Interviewer: The target is the plasmid stabilization system protein ParE, from unclassified Parabacteroides: MARRIVWTQNANLTLKDTLLYFRKRNGNNKYSRQLYDKFNEILLLVAQSPTIGGQTEIDNVRYIIPHPDYMIFYQYDTRKITVLTLWDCRQDPNRLKTKNS

The starting nanobody, numbered sequentially, is: QVQLQESGGGLVQPGGSLRLSCAASGLTSIILSAGWFRQAPGKEREFVAMINRFTGRTDYADSVKGRFTISRDNGKNTVYLQMDSLKPEDTAVYYCAALVISRRDLVPGRGYNSWGQGTQVTVSS

A model of the two together, with the target as the first chain:
């Protein structure tokens, strides 16, 4: 039996913001739906076999790259996959710099 | 806590080269990406280059594209900045920085949230 997939509040918020950005940019939901479906498709594979993701410095925390521009970090146990964060690899370094003070 | 240590700075002539290194230690957090910033006297700290530790994706400031190359050695937890064709305008303190996901809350920082102490690069004729 496959593990349940649970999204943390932070990861859910990031997902929502990501999908909203593309809806606004594109004026429709087509790409946002495709992107969400791609994330879910890969997470279903992870739920069956959580060690298919790459290792991190934290035991039982792994990552996948469901799309060239996104990473998903997740934690797992015998019962569930917890999506910890969705990371946009294209984030503006200048905006990231301004948060450092 | 992630600790970052830069090395490789120094004095070099215009047109010369330097290679900066940034070694990470104390890895109780996940380093998502790492990069270099620089700060010249009287100026704001500015972005130079970054690399995603897992995908290898890079990005560069326009002022250094084609001259600087960022790379990684994940086995040594080290990031490098190869600086070629150096100009006097590149004179600055260069800081290594990392964007980490904290083990405590497992949420990525909103900006680069781990910094080295800096290494001086001086390009002088």
């Amino acid at each position: 039996m496959a593990r349940r997939i649970v999204w943390t509040q932070n990861a859910n918020l990031t997902l929502k913001d990501t999908l909203l950005y593309f809806r606004k940019r594109n004026g429709n939901n087509k790409y946002s739906r495709q992107l969400y479906d791609k994330f879910n498709e890969i997470l279903l594979l992870v739920a069956q076999s959580p060690t298919i993701g790459g290792q991190t410095e934290i035991d039982n925390v792994r990552y996948i790259i469901p799309h060239p521009d996104y990473m998903i970090f997740y934690q797992y146990d015998t019962r569930k996959i917890t999506v910890l964060t969705l990371w946009d690899c294209r984030q503006d370094p200048n905006r990231l710099k301004t948060k450092n003070s | 806590q992630v600790q970052l240590q830069e090395s490789g700075g120094g004095l070099v002539q215009p047109g010369g080269s330097l290679r900066l290194s940034c070694a990470a230690s104390g890895l109780t957090s996940i380093i998502l990406s790492a990069g270099w910033f620089r700060q010249a006297p009287g100026k704001e700290r500015e972005f130079v280059a970054m690399i995603n530790r897992f995908t290898g994706r890079t990005d560069y400031a326009d002022s250094v594209k084609g001259r600087f190359t960022i790379s990684r050695d994940n086995g040594k937890n080290t990031v490098y900045l190869q600086m070629d064709s150096l100009k006097p305008e590149d004179t600055a303190v260069y800081y290594c920085a990392a964007l980490v996901i904290s083990r405590r809350d497992l949420v990525p920082g909103r900006g680069y949230n781990s910094w080295g102490q800096g290494t001086q690069v001086t390009v002088s004729s």

Designer: All structures and binding changes here are computed predictions, not lab measurements.

Interviewer: What does F54Y+R57E+R103Y+R110Y do to the nanobody?

Designer: In CDR2, F54 lies against the target's T56, Y63, M71 and F73, and R57 forms a salt bridge with its D69. In CDR3, R103 meets target I58 and R110 grazes target L96. Predicted affinity is lower, with no reliable pose, so the starting design remains the template. Glutamate may repel D69, though no change is isolated.

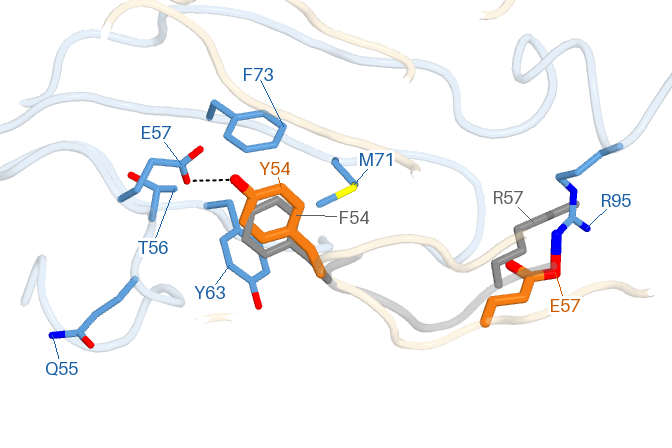
F54Y and R57E with target T56, Y63, M71 and F73 (old side chains gray, new ones orange, target residues blue). These views use one predicted model apiece and draw its polar contacts as dashes; a bond that most other predictions lack is treated as absent in the text.

Interviewer: What about T28Y+N52F+L99D+L106Y?

Designer: T28 brushes the target's I58, N52 skims its M71, W87 and C89, L99 rests on its W87, and L106 on its L84. The set is expected to hurt, and placement becomes uncertain. Aspartate may be costly against tryptophan's greasy ring.

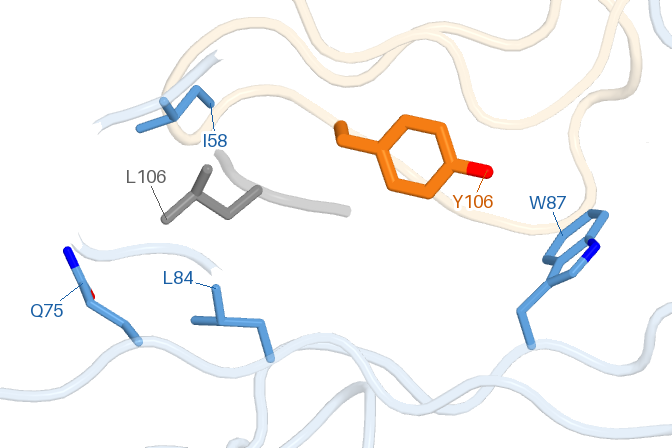
L106Y, overlaid on the template's pose, with target I58, L84 and W87.

Interviewer: And I30R+T55L+G109W+R110W?

Designer: I30, in CDR1, touches the target's T56 and I58, and T55 its I65 and M71. G109 has no steady partner, and R110 only a faint one. Computed binding goes down, with no dependable pose. These larger side chains may not fit.

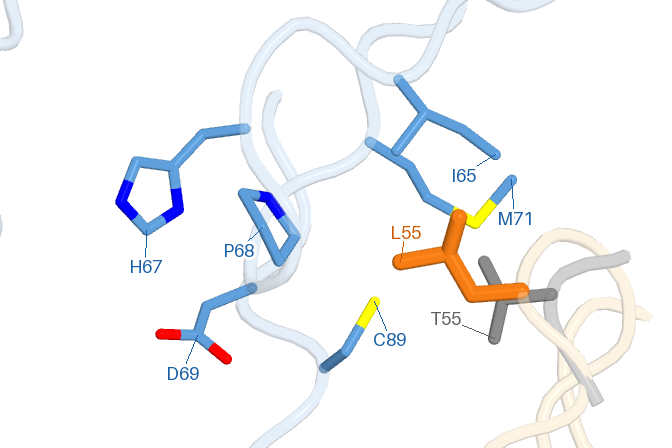
T55L, overlaid on the template's pose, with target I65 and M71.

Interviewer: How does Y112F fare?

Designer: Y112, in CDR3, leans on the target's L96. Predicted binding is about the same, so the template stays. Phenylalanine keeps that contact, suggesting the hydroxyl adds little.

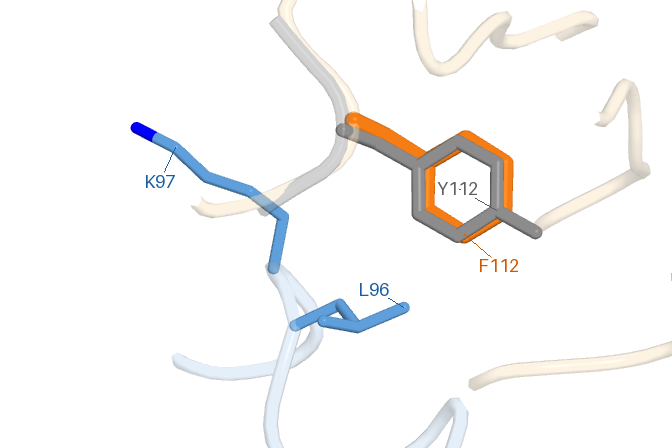
Y112F with target L96 and K97.

Interviewer: Suppose it comes within I31T+N52Y+R110L+Y112F?

Designer: Besides Y112's contact, I31 grazes the target's E57, while N52 and R110 touch the target lightly. This is a predicted loss, without a trustworthy pose. Y112F is neutral alone, so suspicion falls on its companions.

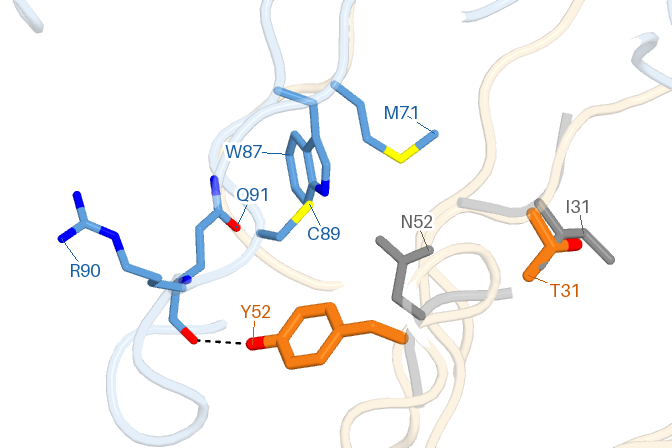
N52Y and I31T with target M71, W87 and C89.

Interviewer: What happens with T28S+L32Y+R53E+L99I?

Designer: T28 is peripheral, L32 sits on the target's F73 and W87, R53 pairs with its E57, and L99 meets its W87. Predicted binding is weaker, and the pose is unresolved. Reversing R53's charge plausibly turns attraction into repulsion.

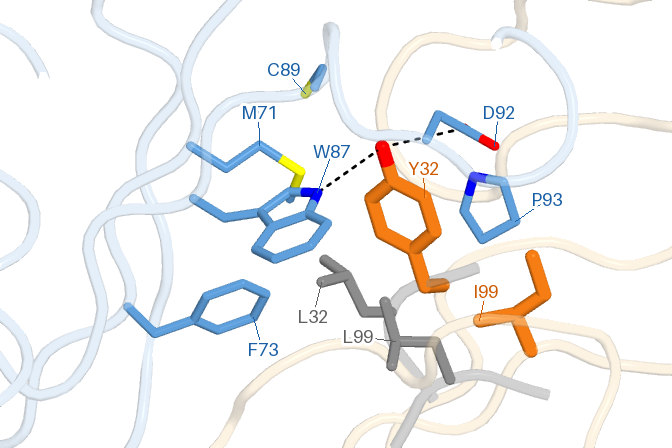
L32Y and L99I with target F73 and W87.

Interviewer: And L27Y+I31P+G109V+Y112V?

Designer: L27 and I31 skim the target's E57, G109 has no lasting contact, and Y112 covers its L96. Predicted affinity is lower, with no convincing placement. Proline and the loss of glycine could distort the loops.

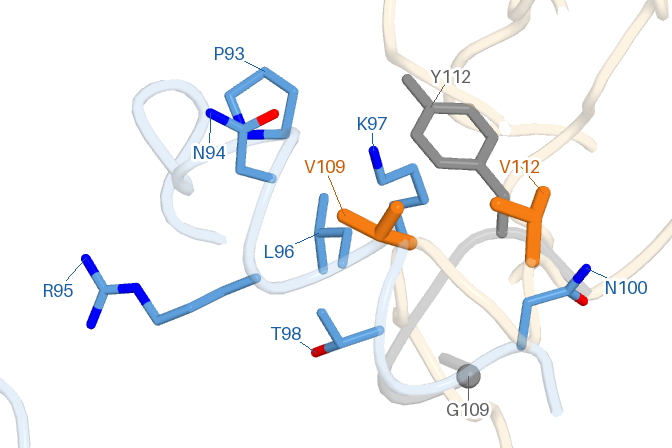
Y112V and G109V, overlaid on the template's pose, with target P93, L96 and K97.

Interviewer: What does D59V do?

Designer: D59, in CDR2, just reaches the target's P93. Computed binding is essentially unchanged, and the change is dropped. Valine does settle against the proline, apparently to little benefit.

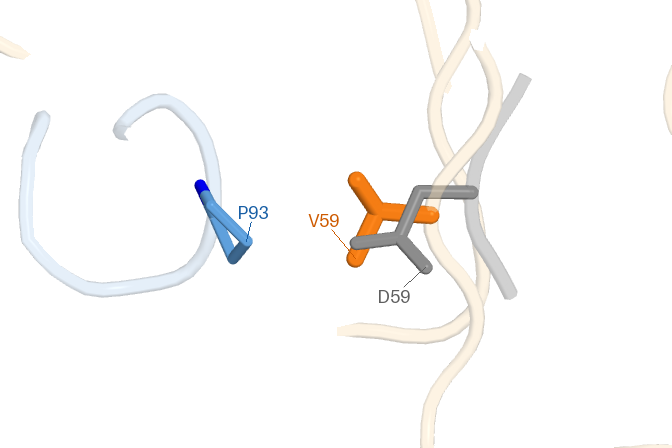
D59V with target P93.

Interviewer: What about N113A?

Designer: N113, in CDR3, has no consistent target contact. The result is a large predicted gain, and this becomes the template. Alanine only brushes the target's L96, but the pose shifts. Binder S33 now hydrogen-bonds to target D92, and framework F37 meets target L96. Binder F54 leaves target T56 and F73, and binder L106 leaves target L84. The smaller side chain may let the target's C-terminal stretch settle differently.

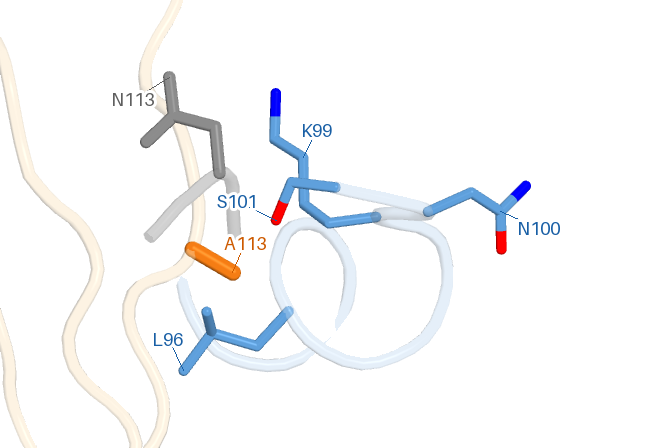
N113A with target L96, K99, N100 and S101.

Interviewer: On that template, how does F54M+A97R+S102I+G111E fare?

Designer: F54 now rests on the target's Y63 and M71. A97, S102 and G111 graze its L96, I58 and W87, respectively. Predicted binding is much weaker, with no reliable pose. Charges beside nonpolar residues could be responsible, as could losing the aromatic ring.

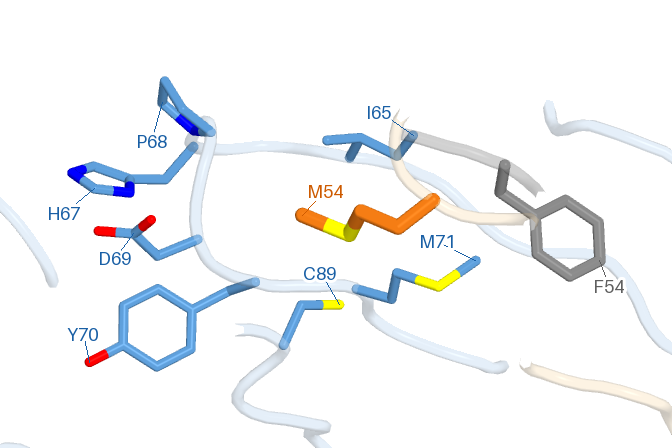
F54M with target I65, P68 and M71.

Interviewer: And S33P+M50L+F54Y+R110I?

Designer: S33 hydrogen-bonds to the target's D92, M50 touches its D92, P93 and L96, F54 its Y63 and M71, and R110 skims its W87. Computed binding goes down sharply, and placement is uncertain. Proline cannot donate serine's hydrogen bond, which may contribute.

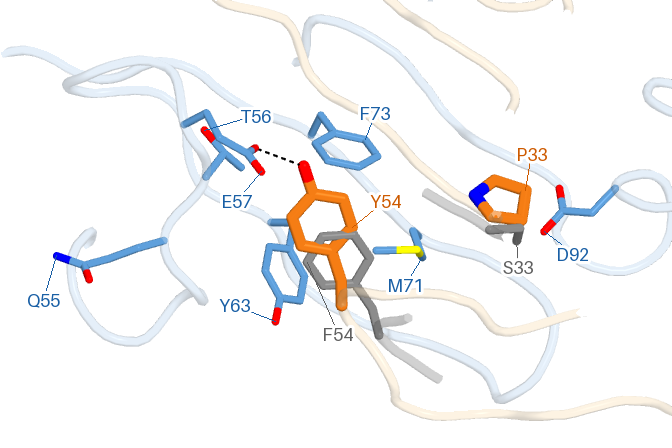
F54Y and S33P with target Y63, M71 and D92.

Interviewer: What does S102Y do alone?

Designer: S102, in CDR3, lightly touches the target's I58. The change is expected to hurt badly, leaving no credible pose. Since the set containing isoleucine here also does poorly, I suspect there is little room.

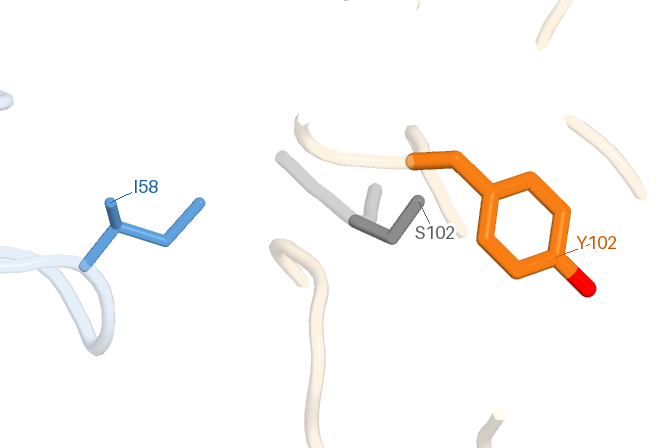
S102Y with target I58.

Interviewer: What about I30P+L32I+M50I+G111L?

Designer: I30 contacts the target's T56, I58 and F73, L32 its M71, F73 and W87, and M50 its D92, P93 and L96. G111 grazes its W87. The predicted loss is large. P30 keeps target I58 and adds V61, I32 loses target M71, I50 loses target D92, and L111 lies on target T85 and W87. Elsewhere, binder F54 regains target T56 and F73, but binder I101 leaves target W87. Contacts both come and go, without clearly explaining the drop.

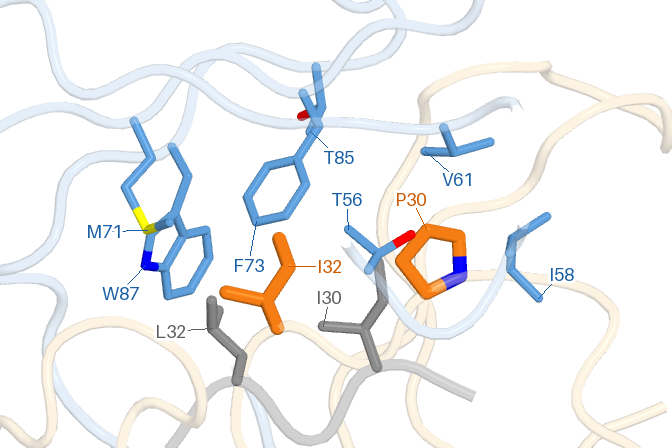
I30P and L32I with target I58, V61, F73 and W87.

Interviewer: And R103L?

Designer: R103 lies along the target's I58 and hydrogen-bonds to the backbone of its D59. Predicted affinity is lower. Leucine keeps the I58 contact but cannot make that bond, and binder L106 slips off I58. Arginine's polar tip probably helps anchor the loop.

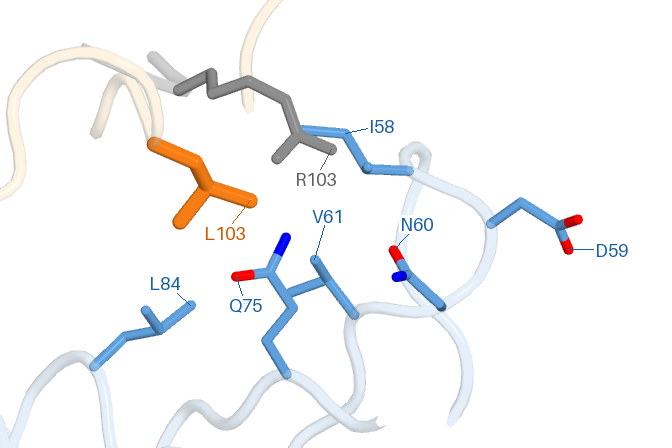
R103L with target I58, D59 and V61.

Interviewer: How does R53S+T55G+I101T+L106Y fare?

Designer: R53 pairs with the target's E57, T55 touches its I65 and M71, I101 its W87, and L106 its I58, V61 and F73. Predicted binding is far weaker, with no settled pose. Removing a salt bridge while disturbing nonpolar packing is a plausible cause.

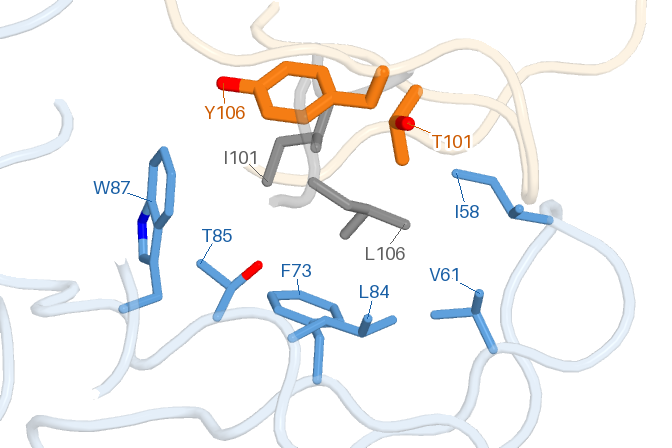
L106Y and I101T, overlaid on the template's pose, with target I58, V61, F73 and W87.

Interviewer: What happens with L32V+N52R+L99I+V107L?

Designer: L32 contacts the target's M71, F73 and W87, N52 hydrogen-bonds to its D92, and L99 touches its W87, D92, R95 and L96. V107 meets its T8 and makes a backbone hydrogen bond to its N10. Computed binding goes up, and all these changes are kept.

The pose shifts. R52 forms a salt bridge with target D69, hydrogen-bonds to the backbone of target P68 and rests on target C89. V32 retains only target W87, I99 lies against target W87, Q91, P93 and L96, and L107 keeps the backbone bond. Binder S33 loses target D92, while binder F37 moves to target P93 and N94. Arginine may supply reach and charge that the aromatics tried at 52 lack, but no single change can take the credit.

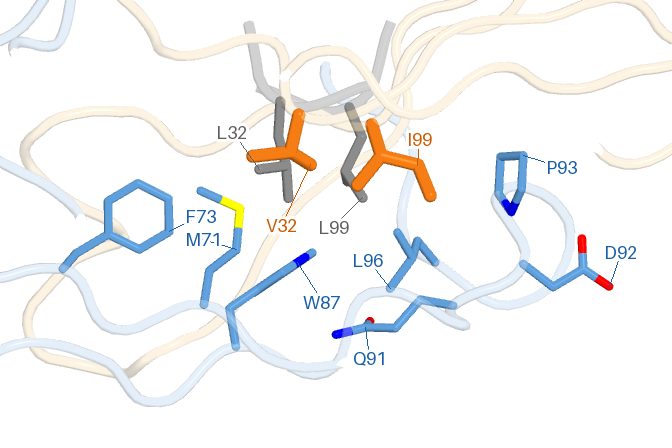
L99I and L32V with target W87, Q91, P93 and L96.

Interviewer: Which design comes out best overall?

Designer: The one carrying L32V+N52R+L99I+V107L+N113A, with a confidently modelled interface and much stronger predicted binding than the start: QVQLQESGGGLVQPGGSLRLSCAASGLTSIIVSAGWFRQAPGKEREFVAMIRRFTGRTDYADSVKGRFTISRDNGKNTVYLQMDSLKPEDTAVYYCAAIVISRRDLLPGRGYASWGQGTQVTVSS

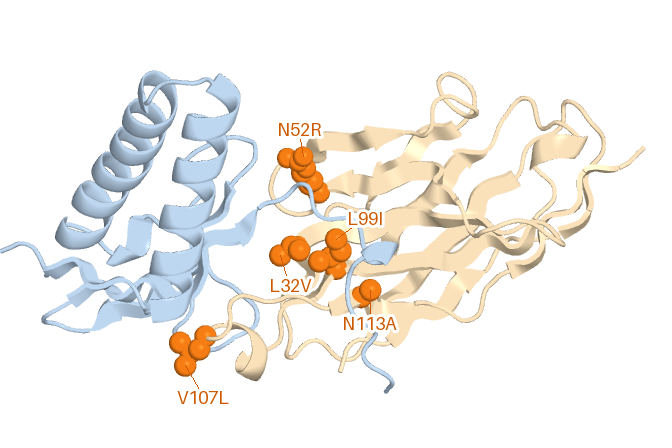
The final complex, target pale blue and binder pale orange, with side chains that differ from the start as orange spheres.

Interviewer: What does this target want from a binder?

Designer: The predictions favor nonpolar side chains at binder positions 30, 32, 99, 101 and 106, covering the target's I58, V61, F73 and W87, with binder F54 on target Y63 and M71. They favor arginines at binder 52 and 57 for target D69, at 53 for target E57, and at 103 beside target I58.

Alanine at binder 113 has the clearest individual support. In the final model its backbone bonds to target K97 and K99, while framework F37 and W115 cover target P93 and N94, and binder S102 and D105 engage target K99.

The predictions argue against tyrosine at binder 102 and leucine at 103. More tentatively, since the evidence comes from combined changes, they discourage acidic residues facing the target's E57, D69 or W87, and prolines in CDR1.